# Side-chain edits to a nanobody against a staphylococcal DUF4467 domain-containing protein

Target sequence: MRRWFVLILGLVILLSACGQKYDKEIDEVTKLEKESIQDVKNTKKYKNVERSKSYYKIYNDGEVIIMTYMPFKDSNTKVSRVYKINQTSDQYEEDSNIDPEKFEKDNKPVYEENNMKK

Starting nanobody (VHH): QVQLQESGGGLVQPGGSLRLSCAASGFNSYGYWMYWVRQAPEKGLEWVSTIMAVFRLTYYKDSVKGRFTVSRDNAKNTLYLQMNSLKPEDAAQYYCAAGTEDDWRLVDYRGQGTQVTVSS

This is the structural model for those sequences.
């Protein structure tokens, strides 16, 4: 009985940690950005990509996500990446043809998570 | 073997346009600081433009802002420099260069260059 109770309690904790809106979408985009920076050279100059230090704007019910963060250890330069869901694969892909500044001017996000102040 | 191969230079009239290409092979330029630099006869190297493609960062020398555009095609591993409204002072040998530092003087690779000539 105690072993079953411990397993059930452990599962409940994991499920409640994943309860925020767009959590999966934000985690997918964050993972994709981590993978993209693996190609940078001289990695000592760059911060790790972390959701807890990034700013996410969600548009059109999750169709577009703009991720903003500060990749440099010695500068406050911000970079923004535009991710679009591929409707066929249900996976996000970075879209370099979209200018994030222009998109932000022309559109309102439906959800925001700003961790850059933390 | 790493190679940077510039192309697209030529003779153009003042006010004309040229598009330079820099094909990279033997490495993925996506994670490098990539530069366009130029050298006029009897002058030193002069920085023109920077791109850090992985972060979508671009920078330009003040005298070329609004006339020149740097870009990269990831599938072709190729940089471009679109040069519009060309002036006689833009005439130079143009080099593509790559480095791991955000300093255009600290490059690991440089191509052989392509000549841009501006004359009537």
């Amino acid at each position: 009985m105690r072993r079953w109770f411990v397993l059930i309690l452990g599962l409940v904790i994991l499920l409640s940690a994943c309860g925020q809106k767009y959590d999966k979408e934000i985690d997918e985009v964050t993972k994709l950005e981590k993978e993209s920076i693996q190609d940078v050279k001289n990695t000592k100059k760059y911060k790790n990509v972390e959701r807890s230090k990034s700013y996410y704007k969600i548009y059109n019910d999750g169709e577009v996500i703009i991720m903003t963060y500060m990749p440099f250890k010695d500068s406050n330069t911000k970079v923004s990446r535009v991710y679009k869901i591929n409707q066929t694969s249900d996976q996000y892909e970075e879209d370099s043809n979209i200018d994030p500044e222009k998109f932000e001017k022309d559109n309102k996000p439906v959800y925001e998570e700003n961790n850059m102040k933390k | 073997q790493v190679q940077l191969q510039e192309s697209g230079g030529g003779l153009v009239q003042p006010g004309g346009s040229l598009r330079l290409s820099c094909a990279a092979s033997g490495f993925n330029s996506y994670g490098y600081w990539m530069y366009w630099v130029r050298q006029a006869p009897e002058k030193g190297l002069e920085w023109v433009s920077t791109i850090m493609a992985v972060f979508r960062l671009t920078y330009y020398k003040d005298s070329v802002k609004g006339r020149f555009t740097v870009s990269r095609d990831n599938a072709k591993n190729t940089l471009y420099l679109q040069m519009n409204s060309l002036k006689p002072e833009d005439a130079a040998q143009y080099y593509c260069a790559a480095g791991t530092e955000d300093d255009w003087r600290l490059v690991d690779y440089r191509g052989q260059g392509t000549q841009v000539t501006v004359s009537s």

The site on this Staphylococcus protein combined a largely nonpolar patch (I37, V40, Y46, P71, F72, V79) with two polar groups, K41/N42/K45 and R81/E94/S96. The binder covered the patch with V54, F55 and L57 of CDR2 and W33 of CDR1, while CDR3 met the lysine-bearing group. Numbering is sequential along each chain and follows no antibody scheme.

All structures and binding effects were computed, and none was measured. Each mutant was compared with its parent, the best design up to that point.

## 1. R56->G

With R56->G, predicted binding improved over the parent. In CDR2, R56 had formed a salt bridge with target E94 and rested on S96, but it also lay near the positive target R81. Glycine only grazed R81, and binder Y30 gained a hydrogen bond to target S36. Relief of charge repulsion may have outweighed the lost salt bridge. This mutant became the parent.

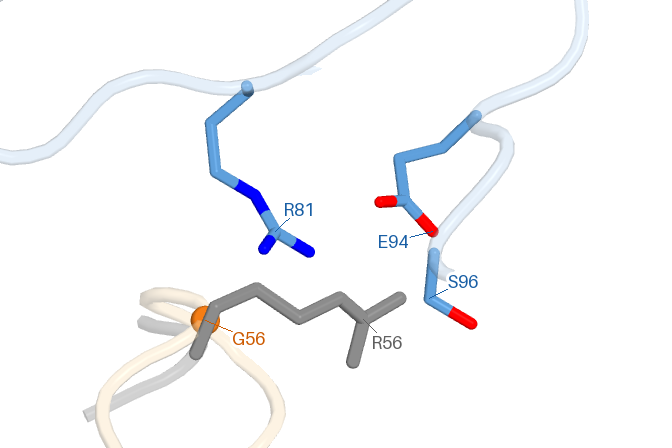
R56->G beside target R81, E94 and S96, with the old side chain gray, the new residue orange and target residues blue. In every panel, a dashed line is a polar contact in that particular model; the text follows the consensus of the predictions, so the two can differ.

## 2. G56->Y/T100->S

In this binder, G56->Y/T100->S greatly reduced predicted binding. Y56 hydrogen-bonded to target E94 and lay against S96, while S100 in CDR3 kept threonine's contact with target K41. Binder Y30 lost its bond to target S36. These contacts hardly explain so large a decline, although the loop may have needed glycine's backbone freedom. Neither edit was kept.

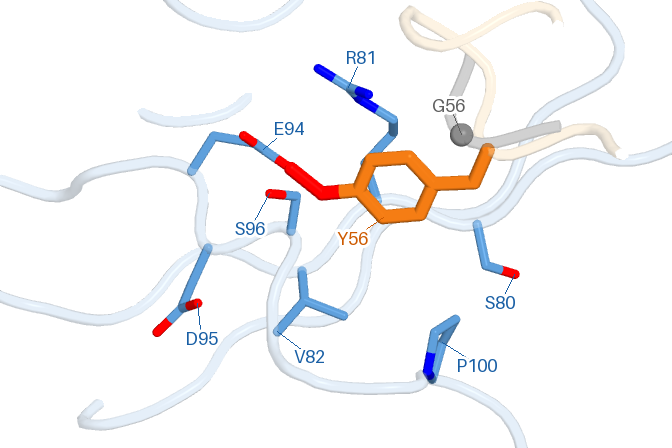
G56->Y near target R81, E94 and S96.

## 3. V54->F/F55->L

The prediction was that V54->F/F55->L weakened binding sharply. F54 retained valine's contacts and added packing against target S36 and R81. L55, however, lost target I37, V40 and Y46, and three CDR1 hydrogen bonds to the target disappeared. Leucine may have filled the patch too poorly for gains elsewhere to compensate. The parent was retained.

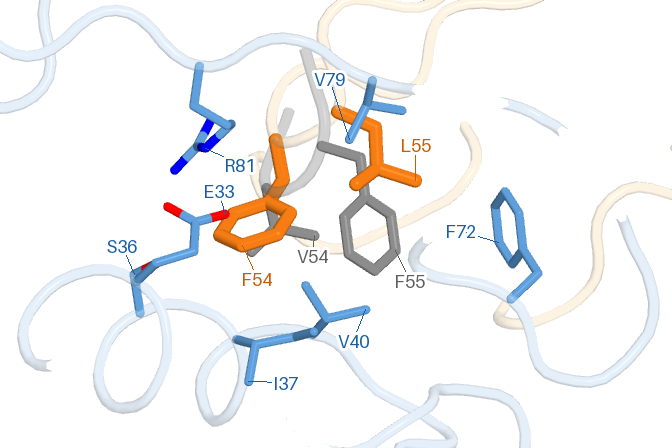
V54->F/F55->L among target S36, I37, V40, F72, V79 and R81.

## 4. V54->W

The binder with V54->W was a weaker predicted hit than the parent and was dropped. Tryptophan kept the backbone hydrogen bond to target R81 and extended the packing from I37 and V40 to E33, S36 and R81. Binder Y30 switched a hydrogen bond from target S36 to E94. Wider contact did not help, perhaps because the indole was too bulky beside the helix.

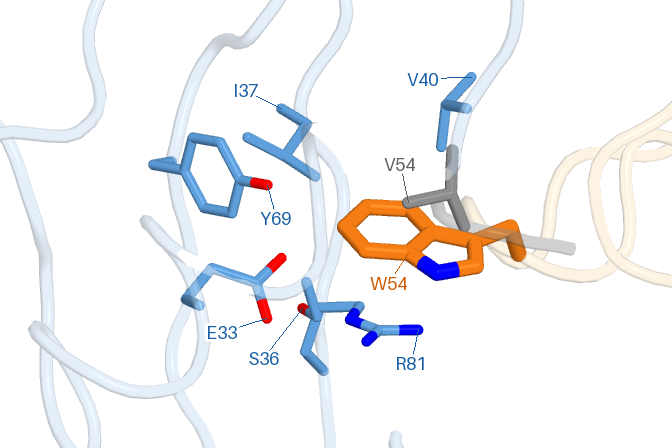
V54->W with target E33, S36, I37, V40 and R81.

## 5. F55->I/L57->H

For the F55->I/L57->H mutant, predicted binding deteriorated severely, and no reliable complex emerged. In the parent, F55 spanned the nonpolar patch and L57 covered target F72 and V79. Losing the broad ring while adding a polar neighbor plausibly undermined this cluster, though the two effects could not be separated. Both edits were discarded.

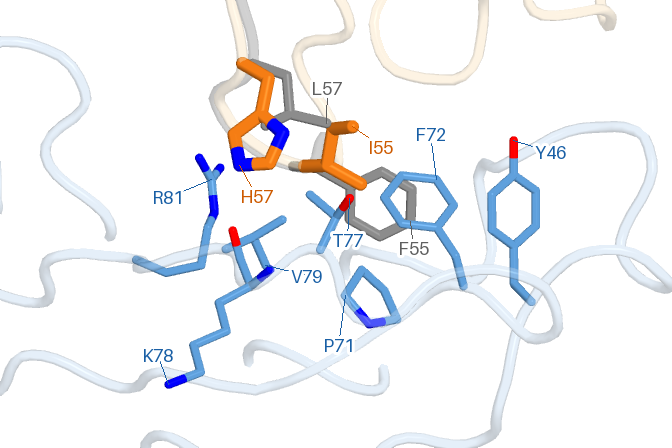
F55->I/L57->H laid onto the parent's pose, near target Y46, P71, F72 and V79.

## 6. V54->D

The modelled interaction between the target and the V54->D mutant suffered greatly, so the parent stayed. Valine had rested on target I37 and V40, whereas the mutant could not be placed with confidence. Stripping water from a carboxylate beside these hydrophobic residues was probably too costly, even with target R81 nearby.

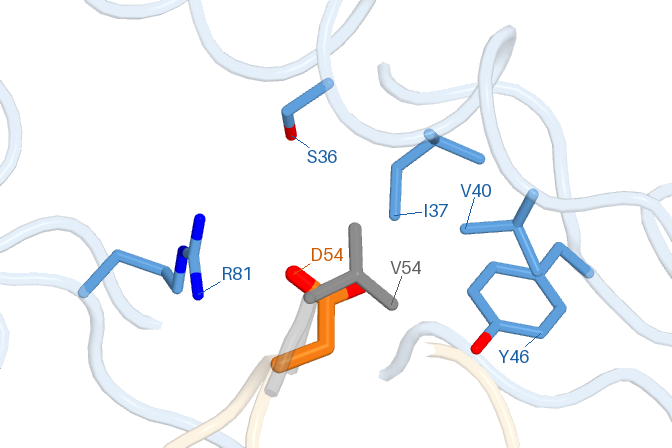
V54->D near target I37, V40 and R81.

## 7. M52->I

With M52->I, predicted binding deteriorated versus the parent. M52 in CDR2 had brushed target V40 and Y46, but isoleucine made no lasting contact, and binder W33 came off target F72. CDR3 gained polar links to target N42 and K45, apparently too little to offset the lost packing. The edit was not kept.

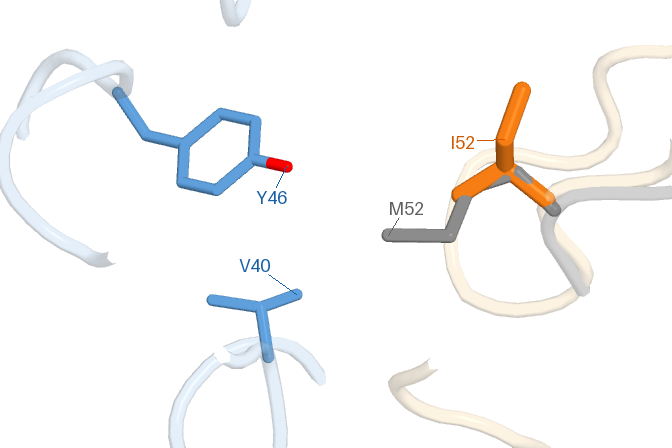
M52->I with target V40 and Y46.

## 8. M52->F

In this binder, M52->F did not appreciably alter predicted binding. The ring settled against target V40 and Y46, which methionine had only skimmed, while binder F55 exchanged target F72 for Y69. That rearrangement may have cancelled any benefit from the added packing. The parent was unchanged.

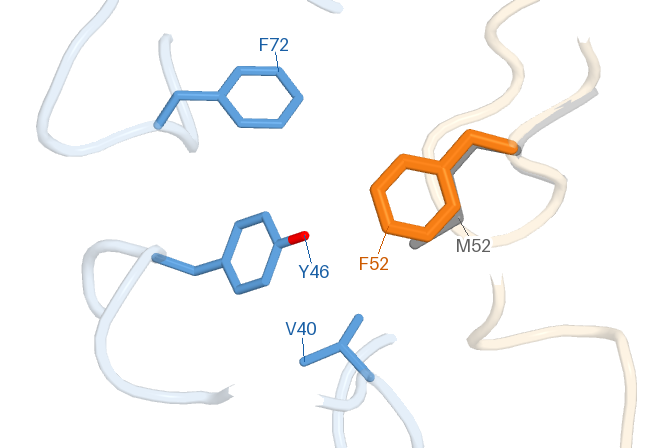
M52->F with target V40, Y46 and F72.

## 9. V54->N/F55->W

V54->N/F55->W was expected to weaken binding greatly and was set aside. No dependable pose remained. The edits put a polar amide where valine had met target I37 and V40, and a larger ring where phenylalanine had fitted the patch. Either could have disrupted the packing.

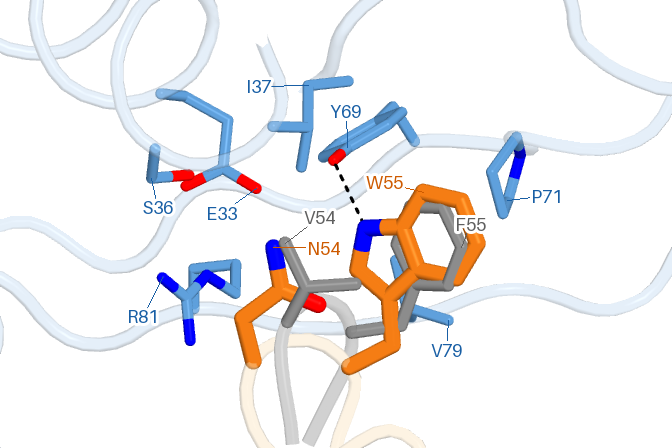
V54->N/F55->W among target I37, Y69, P71, V79 and R81.

## 10. G56->L/L57->D

The binder with G56->L/L57->D was a far weaker predicted hit than the parent, and its placement was uncertain. Aspartate brought charge to a position that had covered target F72 and V79, while leucine added bulk near target R81 and restricted the backbone. Either change may have been responsible, and neither was carried forward.

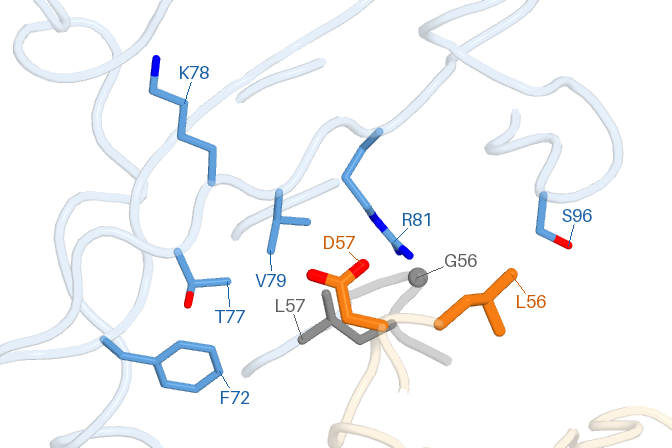
G56->L/L57->D near target F72, V79, R81 and S96.

## 11. Y32->Q/V54->F

For the Y32->Q/V54->F mutant, predicted binding improved. Q32 in CDR1 lay against target K41, as tyrosine had. F54 kept valine's contacts and added packing on target S36 and R81. Target V40 gained contact with binder M52 and lost it with F55, and binder Y30 moved a hydrogen bond from target S36 to E94. A phenyl ring may have covered the helix better than valine without tryptophan's bulk, but neither edit was tested alone. This mutant became the parent.

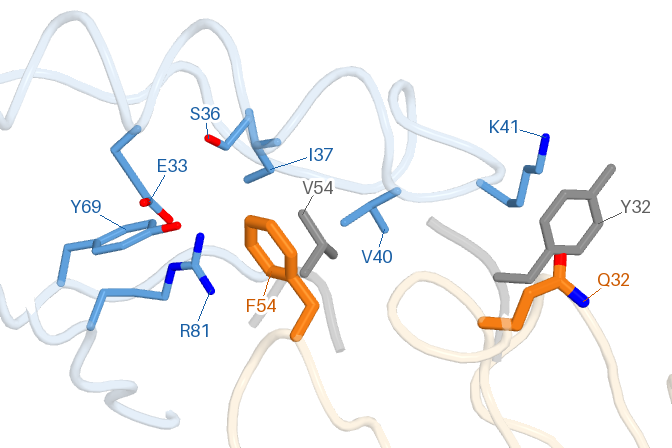
Y32->Q/V54->F with target S36, I37, V40, K41 and R81.

## 12. Y30->W/F55->Y

The computed interaction between the target and the Y30->W/F55->Y mutant suffered. In CDR1, W30 leaned on target S96 but lacked tyrosine's hydrogen bonds to R81 and E94. Y55 kept most of phenylalanine's contacts but lost target I37. Removing a hydroxyl from a polar setting and adding one to a nonpolar setting could both have hurt. The parent was retained.

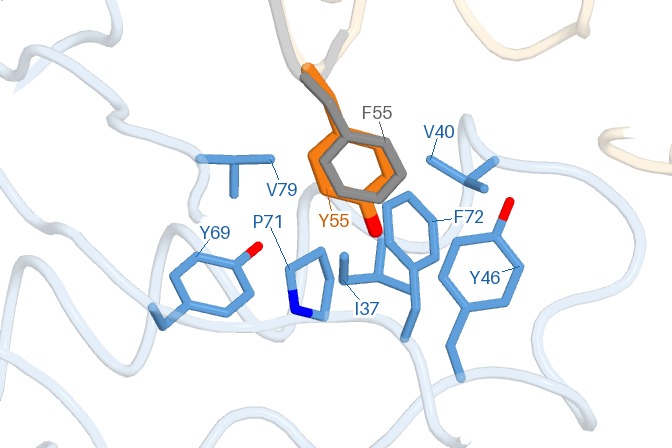
F55->Y among target I37, Y46, P71, F72 and V79.

## 13. F55->L/E101->Y

With F55->L/E101->Y, predicted binding deteriorated steeply versus the parent, leaving no trustworthy pose. E101 in CDR3 had formed a salt bridge with target K45 and a hydrogen bond with N42. Tyrosine could not supply that charge, and leucine removed the central ring from the nonpolar patch. Both edits were dropped.

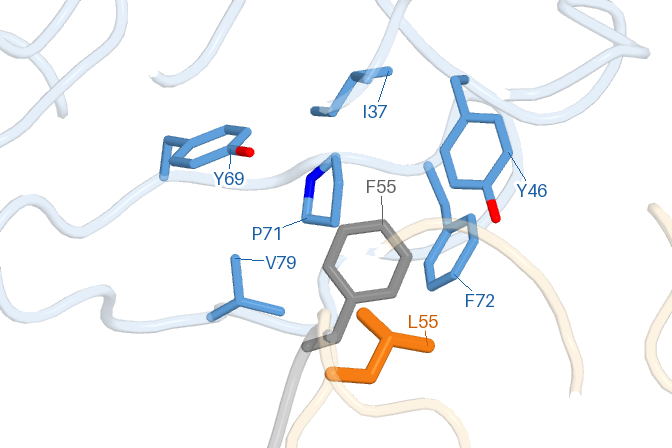
F55->L near target I37, Y46, P71, F72 and V79.

## 14. L57->Y

In this binder, L57->Y strongly reduced predicted binding. Tyrosine still covered target F72 and V79, and it added contact with T77 and a hydrogen bond to the K78 backbone. However, binder W33 lost its bond to target Y46, and binder F55 left target I37. The larger residue may have unseated its neighbors, though the contacts explain the decline only partly. Leucine was kept.

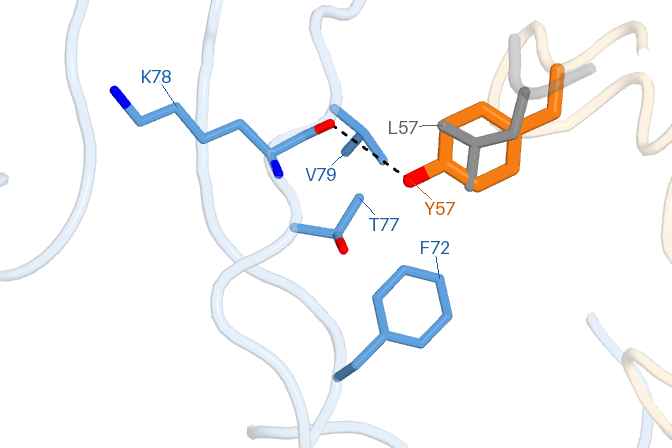
L57->Y with target F72, T77, K78 and V79.

## 15. F54->E

The prediction was that F54->E weakened binding drastically. Phenylalanine had covered target S36, I37, V40 and R81, whereas glutamate gave no credible complex and was discarded. As with aspartate, a possible attraction to target R81 seemed unable to replace nonpolar packing.

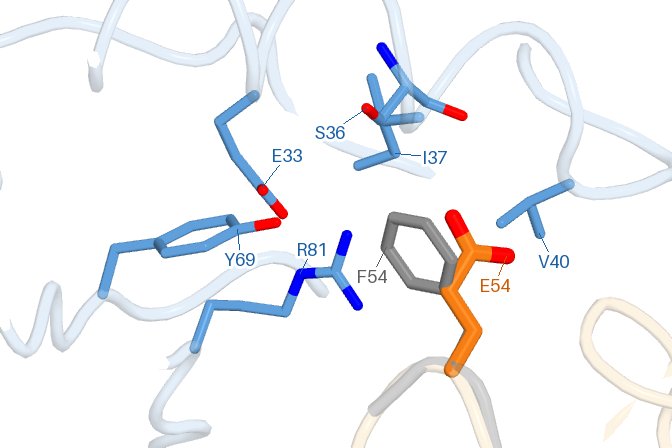
F54->E laid onto the parent's pose, near target S36, I37, V40 and R81.

## 16. F55->L

The binder with F55->L was a much weaker predicted hit than the parent and could not be positioned reliably. This single edit suggested that a broad, flat ring was needed to span target I37, Y46, P71, F72 and V79. It could also account for the declines in mutants 3 and 13, leaving the effect of E101->Y unresolved. Phenylalanine stayed.

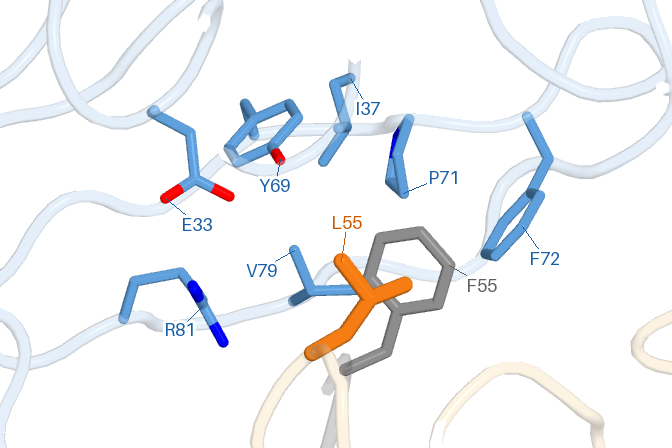
F55->L among target I37, Y69, P71, F72 and V79.

## 17. M52->F/T100->E

For the M52->F/T100->E mutant, predicted binding improved, and both edits were kept. F52 added target Y46 to methionine's contact with V40. E100 still lay along target K41 but now formed a salt bridge with it and a hydrogen bond to N42. Binder L57 reached target T77, while binder Y30, W33 and E101 lost hydrogen bonds to target E94, Y46 and N42, respectively. M52->F alone had been neutral, which points toward the new charge pair, but that comparison involved a different parent.

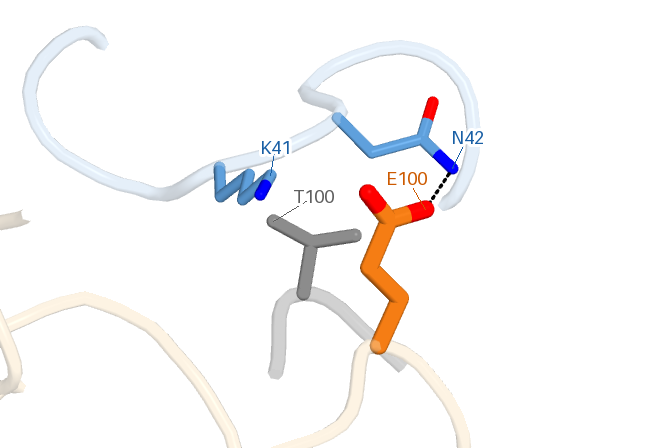
T100->E with target K41 and N42.

## The final design and what the target favored

The best design was mutant 17: QVQLQESGGGLVQPGGSLRLSCAASGFNSYGQWMYWVRQAPEKGLEWVSTIFAFFGLTYYKDSVKGRFTVSRDNAKNTLYLQMNSLKPEDAAQYYCAAGEEDDWRLVDYRGQGTQVTVSS

It carried Y32->Q/M52->F/V54->F/R56->G/T100->E and was predicted to bind far better than the starting nanobody.

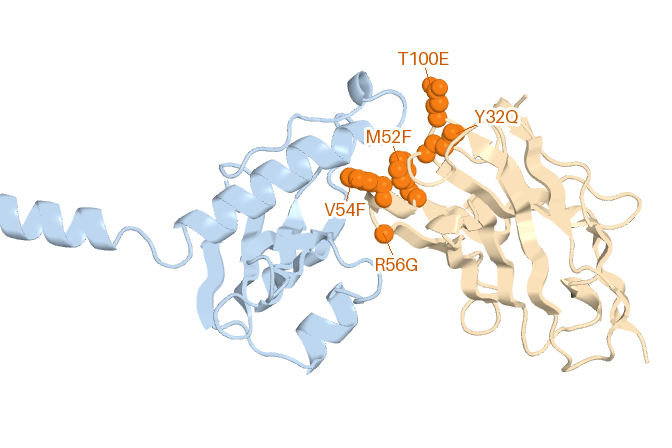
The whole final complex, with the target pale blue, the binder pale orange and side chains that differ from the start as orange spheres.

The predictions favored a closely fitted hydrophobic CDR2: F55 across the target's nonpolar patch, F54 against its helix and L57 over its F72 and V79, with phenylalanine accommodated at 52 and glycine preferred at 56. Around this core, the best model paired binder E100 and E101 with target K41 and K45, and hydrogen-bonded binder Y30 to target R81 and the binder G31 backbone to that of target K41.

The predictions argued against acidic residues or tryptophan at binder position 54, isoleucine at 52, arginine at 56 and tyrosine at 57. Every mutant that replaced F55 or L57 fared worse, although most carried a second edit. Overall, they favored side chains matched in size and charge to the site over those that simply made more contacts.